User: The target is a MarR family winged helix-turn-helix transcriptional regulator from Clostridia.

Target sequence: MYRHSAKEQNIRFNQLYRRQSNLYHTYAAAHHLSDAAFSILYCLCETIPDERETAPYTQHGLAQLCSLPRQTVNSAISSLVRQGYVRLQQLPGSGNTKAVFLTDEGESLCRHVIDPLIEAEQRSLAQMGHEEVELYLRFSLTQLDLFEQELAAILPDKNGSSRRDHLKNEDETGE

Starting antibody Fv, numbered sequentially along each chain: VH: QVQLVESGGGVVQPGGSLRLSCAASGFTFSSHAMHWVRQVPGKGLEWVAIITKEGIAQYYADSVQGRFTISRDNSKKTLFLRMNSLRAEDTAVYYCAKIESRNRGLAYWGQGTLVTVSS VL: DIQMTQSPSTLSASVGDRVTITCRASQGISNRLAWYQQKPGKAPKLLIYKASNLQSGVPSRFSGSGSGTEFTLTITSLQPEDFATYYCQQNYSLITFGQGTKVEIK

All structures and effects on binding here come from a model's predictions, not from measurements.

What happens with phenylalanine in place of light-chain Tyr92 and aspartate in place of light-chain Ser93?

Expert: Predicted binding is about the same, so the starting design stays. In CDR-L3, phenylalanine keeps tyrosine's packing and backbone hydrogen bond with target Arg87. Aspartate, replacing a serine that hardly reaches the target, adds a salt bridge to Arg87 and packs against target Gln89. Losses elsewhere, including light-chain Lys50's salt bridge to target Glu107, may offset that gain.

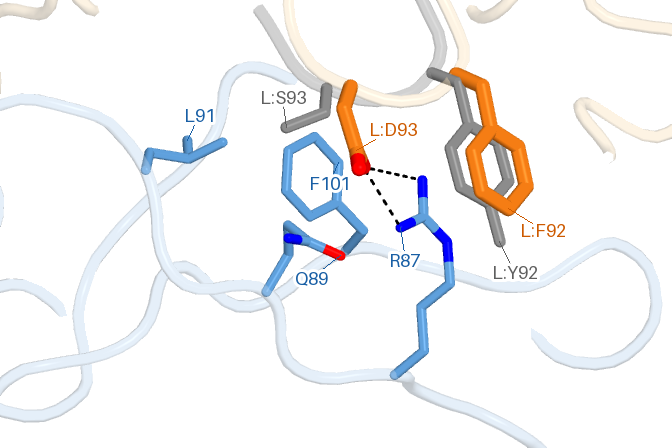
Light-chain Phe92 and Asp93 near target Arg87 and Gln89, with old side chains gray, new ones orange and target residues blue. In every panel, a dashed line is a polar contact in that particular model; the text goes by what most predictions agree on, which may be fewer bonds.

User: What about threonine in place of heavy-chain Ser101 and tyrosine in place of light-chain Leu94?

Expert: This variant is less likely to bind, by the model, and has no reliable placement on the target. Ser101, in CDR-H3, only grazes target Asp50, while Leu94 rests against target Pro56, Leu91 and Pro92. Tyrosine may be too bulky for that nonpolar patch, though either substitution could be responsible.

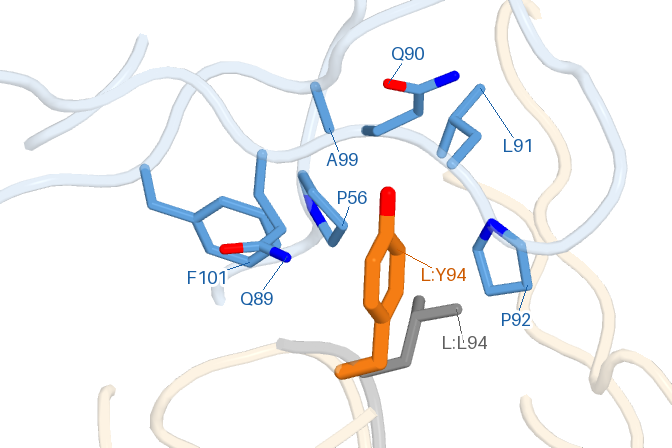
Tyrosine in place of light-chain Leu94, near target Pro56, Leu91 and Pro92.

User: And histidine in place of light-chain Asn91, with glutamate in place of light-chain Tyr92?

Expert: Predicted binding is weaker. Asn91 has no consistent target contact, but Tyr92 lies against target Arg87. Glutamate could in principle pair with arginine, yet it gives up the aromatic ring. The model settles on no convincing arrangement, so the cause stays uncertain.

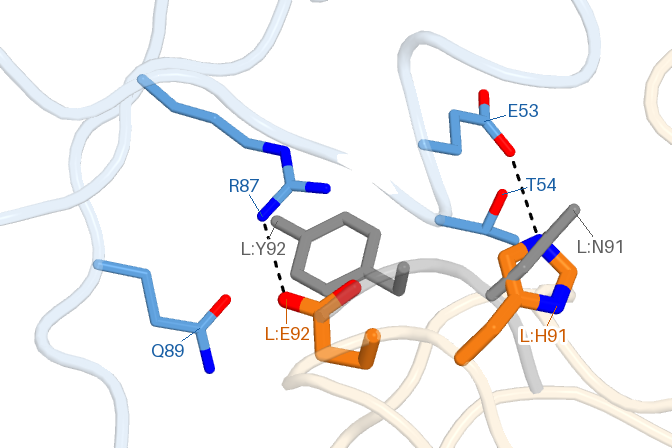
Light-chain His91 and Glu92, with target Glu53, Thr54, Arg87 and Gln89.

User: Suppose asparagine goes in place of heavy-chain Ser31 and histidine in place of light-chain Tyr92?

Expert: By the model, this variant is less likely to bind, and its position on the target is unclear. Ser31, in CDR-H1, just brushes target Glu51. Histidine's smaller, more polar ring may cover target Arg87 less well than tyrosine or phenylalanine, but the pairing prevents firm blame.

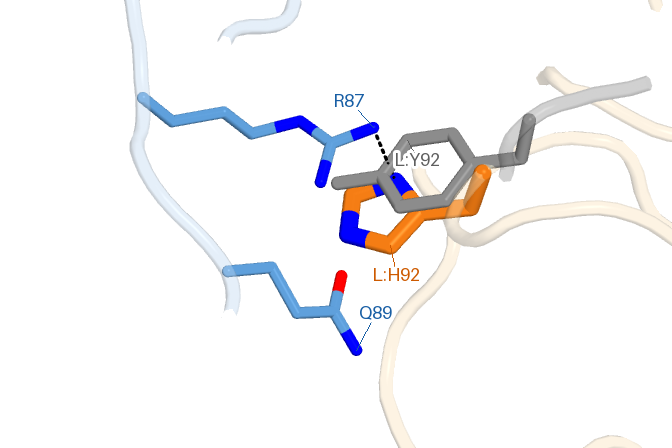
Histidine in place of light-chain Tyr92, near target Arg87 and Gln89.

User: How about leucine in place of heavy-chain Lys53 and valine in place of light-chain Leu94?

Expert: Predicted binding is essentially unchanged, and the starting design remains the best design so far. In CDR-H2, leucine packs against target Arg52, whereas lysine only skims target Glu46. The shorter valine keeps target Pro92 but loses Pro56 and Leu91. Elsewhere, heavy-chain His32 and His35 gain hydrogen bonds to the target and some packing disappears, so the changes may cancel.

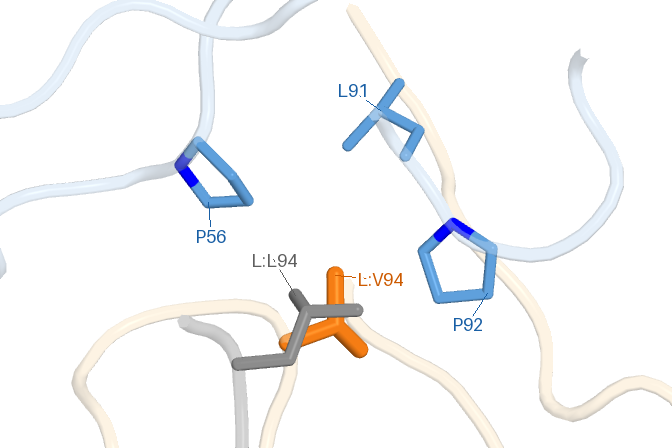
Valine in place of light-chain Leu94, near target Pro56, Leu91 and Pro92.

User: What does aspartate in place of both heavy-chain Ala57 and light-chain Ser93 do?

Expert: Predicted binding is much stronger, making this the best design so far. Ala57, in CDR-H2, scarcely meets target Pro56, whereas aspartate packs against target Thr58 and hydrogen-bonds to its backbone and side chain. Light-chain Asp93 again forms a salt bridge with target Arg87, and light-chain Tyr92 gains a further hydrogen bond to that arginine. Asp93 brought no net gain alongside Phe92, which hints that heavy-chain Asp57 matters, but neither substitution is isolated here.

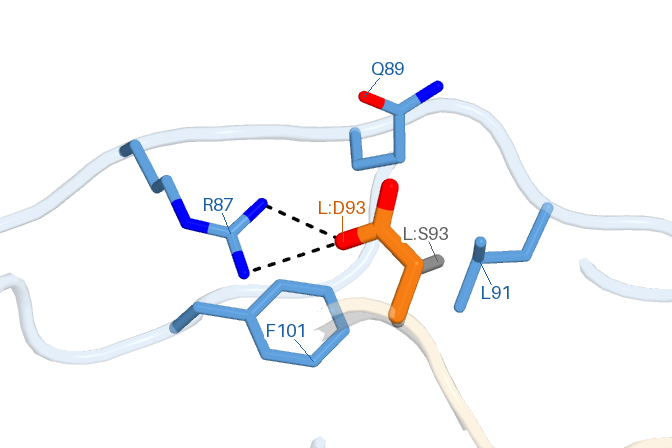
Aspartate in place of light-chain Ser93, near target Arg87, Gln89, Leu91 and Phe101.

User: With both aspartates kept, what about glycine in place of heavy-chain Ser101?

Expert: The variant is more likely to bind, by the model, and becomes the best design so far. Serine lightly touches target Asp50, Arg52 and Thr54, and glycine only grazes Arg52. No new contact explains the gain. Glycine may let CDR-H3 adopt a more comfortable backbone shape beside this target loop.

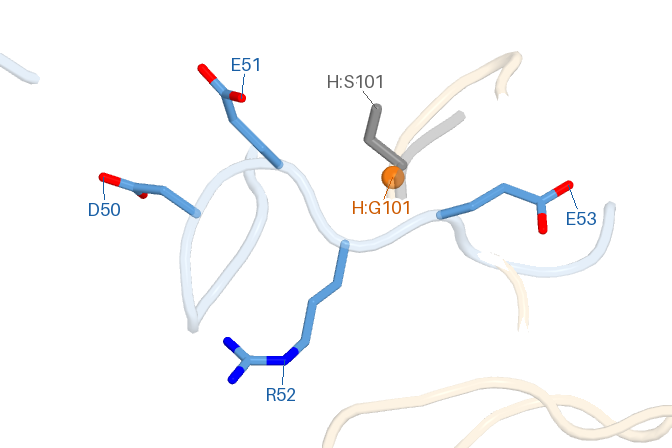
Glycine in place of heavy-chain Ser101, beside target Asp50, Glu51, Arg52 and Glu53.

User: Building on that, what about valine in place of heavy-chain Ile56?

Expert: Predicted binding is weaker, so isoleucine stays. Both side chains pack against Gly61 and Gln64 in a target helix, but heavy-chain Thr52 loses its contact with target Ala55. Valine is a carbon smaller and may fill the space less snugly, letting CDR-H2 shift.

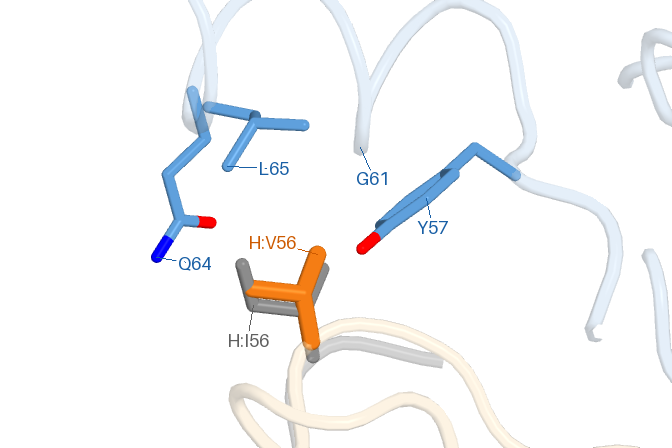
Valine in place of heavy-chain Ile56, near target Tyr57, Gly61, Gln64 and Leu65.

User: And threonine in place of heavy-chain Asp57?

Expert: That makes the design less likely to bind, by the model. Threonine still packs against target Tyr57, but loses aspartate's packing and hydrogen bonds with target Thr58. Its short, branched side chain probably cannot put an oxygen where those bonds require one.

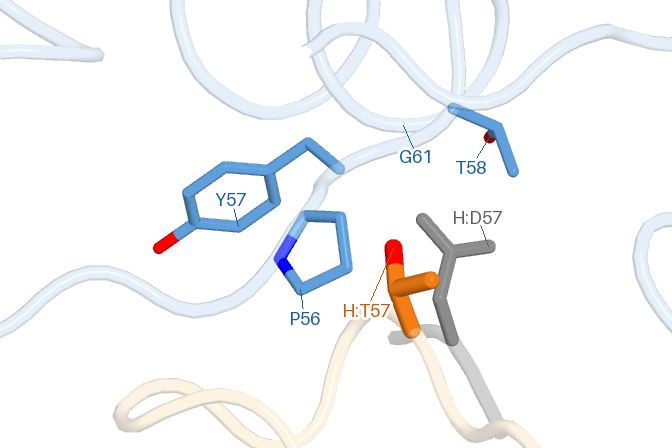
Threonine in place of heavy-chain Asp57, near target Tyr57 and Thr58.

User: What about asparagine in place of heavy-chain Asp57?

Expert: Predicted binding is comparable, and aspartate is retained. Asparagine has nearly the same shape and preserves the hydrogen bonds to target Thr58's backbone and side chain, though it no longer packs against that residue. Taken with the threonine variant, this suggests that hydrogen-bond geometry matters more here than negative charge.

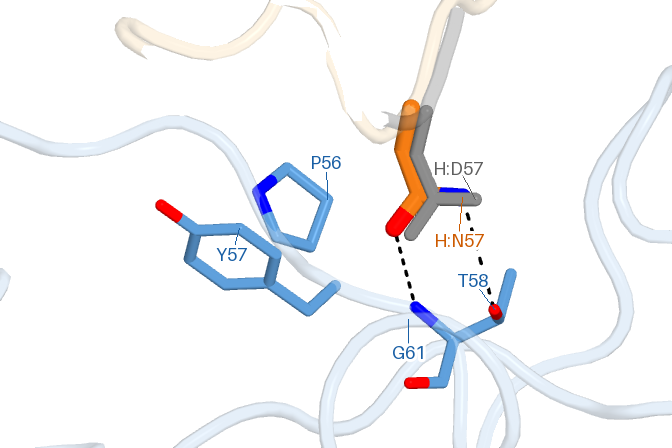
Asparagine in place of heavy-chain Asp57, near target Tyr57 and Thr58.

User: What comes of aspartate in place of heavy-chain Glu54 and lysine in place of light-chain Arg32?

Expert: The variant is about as likely to bind, by the model, so neither substitution is adopted. The shorter aspartate keeps glutamate's hydrogen bond and packing with target Tyr57 but no longer reaches target Leu65. In CDR-L1, lysine maintains arginine's salt bridges to target Asp104 and Glu107, suggesting that either positive side chain suits this acidic helix.

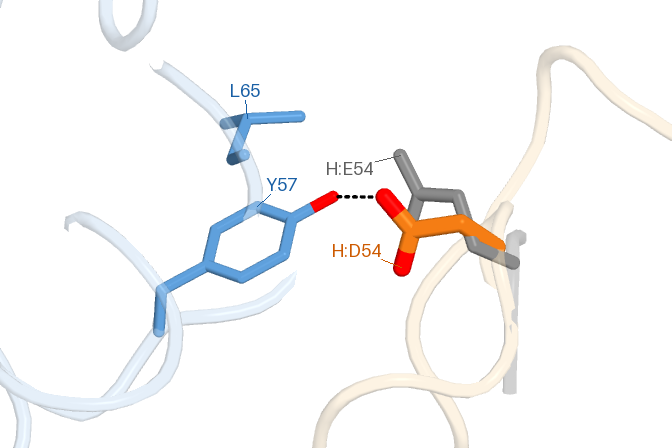
Aspartate in place of heavy-chain Glu54, near target Tyr57 and Leu65.

User: How about methionine in place of heavy-chain Ile50 and phenylalanine in place of heavy-chain Thr52?

Expert: Predicted binding is much weaker, and the model cannot place the antibody with confidence. Both original residues sit against target Ala55, with Thr52 also meeting target Tyr57. A longer chain and a large ring may crowd this close fit, although their separate effects are unknown.

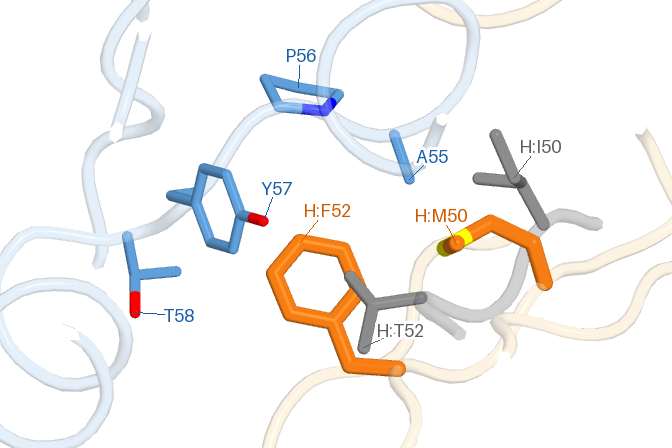
Heavy-chain Met50 and Phe52, near target Ala55, Pro56, Tyr57 and Thr58.

User: What about asparagine in place of heavy-chain Ser31, together with aspartate in place of heavy-chain Glu54?

Expert: This variant is more likely to bind, by the model, and is now the best design so far. Asparagine reaches target Glu51 with a hydrogen bond, where serine has no lasting contact. Aspartate again holds target Tyr57 and gives up target Leu65, while heavy-chain Ile56 gains packing against Tyr57. The new hydrogen bond is a plausible contributor, but the credit belongs to the pair.

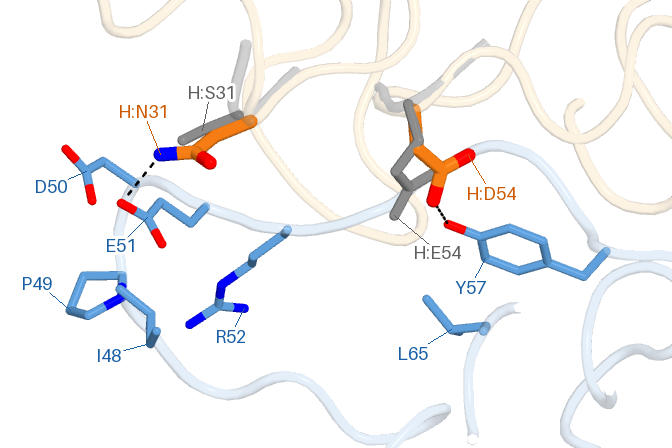
Heavy-chain Asn31 and Asp54, with target Glu51, Tyr57 and Leu65.

User: From there, what does arginine in place of heavy-chain Asn103 do?

Expert: It weakens predicted binding, so asparagine stays. The hydrogen bond from this CDR-H3 position to target Glu107 becomes a salt bridge, but heavy-chain Asn31 loses its bond to target Glu51. Light-chain Arg32 already pairs with Glu107, so another long, positive side chain may add little and disturb the fit.

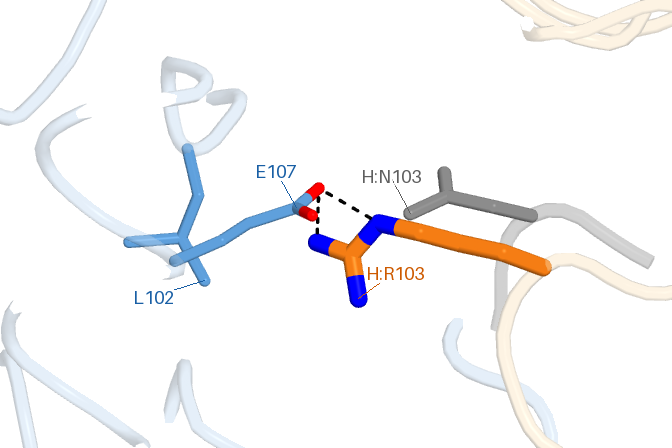
Arginine in place of heavy-chain Asn103, near target Leu102 and Glu107.

User: And serine back in place of heavy-chain Asn31, with leucine in place of heavy-chain Arg102?

Expert: Predicted binding holds roughly level, leaving the best design so far as it is. Serine loses the hydrogen bond to target Glu51. Leucine trades arginine's hydrogen bond to the backbone of target Leu44 for packing against target Arg52 and Glu107. Either that packing compensates, or the lost bonds contribute little.

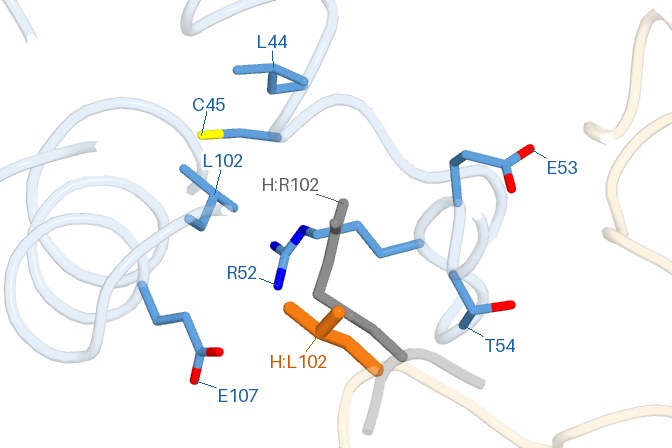
Leucine in place of heavy-chain Arg102, near target Leu44, Arg52 and Glu107.

User: What about serine in place of heavy-chain Asp54 and arginine in place of light-chain Ser30?

Expert: By the model, this variant is far less likely to bind. Serine keeps the hydrogen bond to target Tyr57 but loses the packing against it. Arginine turns light-chain Ser30's hydrogen bond with target Asp104 into a salt bridge. Lost packing or crowding beside light-chain Arg32 could contribute, but the contacts do not explain so large a drop.

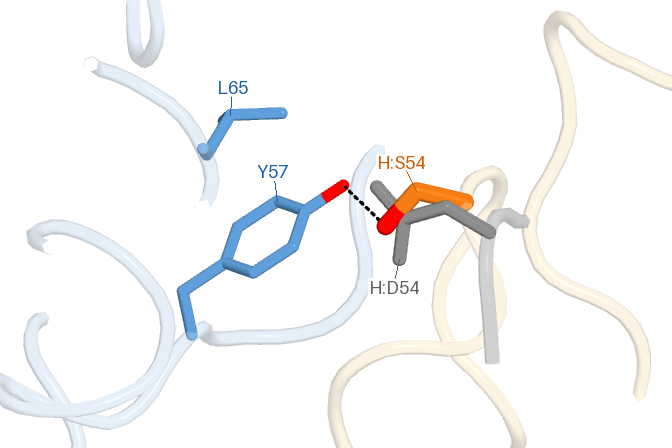
Serine in place of heavy-chain Asp54, near target Tyr57 and Leu65.

User: Which design is best overall, and what does this target want from a binder?

Expert: The best design carries heavy-chain Asn31, Asp54, Asp57 and Gly101, plus light-chain Asp93. Its predicted binding is much stronger than the starting design's, and the modelled interface is moderately confident.

Final sequence: VH: QVQLVESGGGVVQPGGSLRLSCAASGFTFSNHAMHWVRQVPGKGLEWVAIITKDGIDQYYADSVQGRFTISRDNSKKTLFLRMNSLRAEDTAVYYCAKIEGRNRGLAYWGQGTLVTVSS VL: DIQMTQSPSTLSASVGDRVTITCRASQGISNRLAWYQQKPGKAPKLLIYKASNLQSGVPSRFSGSGSGTEFTLTITSLQPEDFATYYCQQNYDLITFGQGTKVEIK

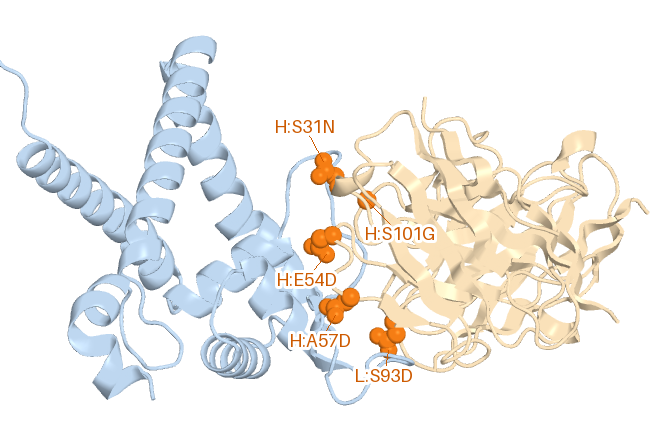
The final complex, with the target pale blue, the binder pale orange and side chains that differ from the start as orange spheres.

The predictions favor a close fit between CDR-H2 and the target loop from Ala55 to Thr58. On the heavy chain, that means aspartate or asparagine at 57 to hydrogen-bond with target Thr58, isoleucine at 56 against the adjoining helix, and an acidic residue at 54 against target Tyr57. Heavy-chain Ile50, Thr52 and Tyr59 line the same loop in the best design, and glycine is preferred to serine at heavy-chain 101.

On the light chain, the predictions favor tyrosine or phenylalanine at 92 and aspartate at 93 beside target Arg87, an aliphatic residue at 94, and arginine or lysine at 32 facing target Asp104 and Glu107.

They disfavor valine at heavy-chain 56, threonine at heavy-chain 57 and arginine at heavy-chain 103. Paired substitutions also caution against more bulk at heavy-chain 50 and 52 or light-chain 94, against glutamate or histidine at light-chain 92, and against combining heavy-chain Ser54 with light-chain Arg30. An extra salt bridge to the target's acidic helix does not by itself ensure stronger predicted binding.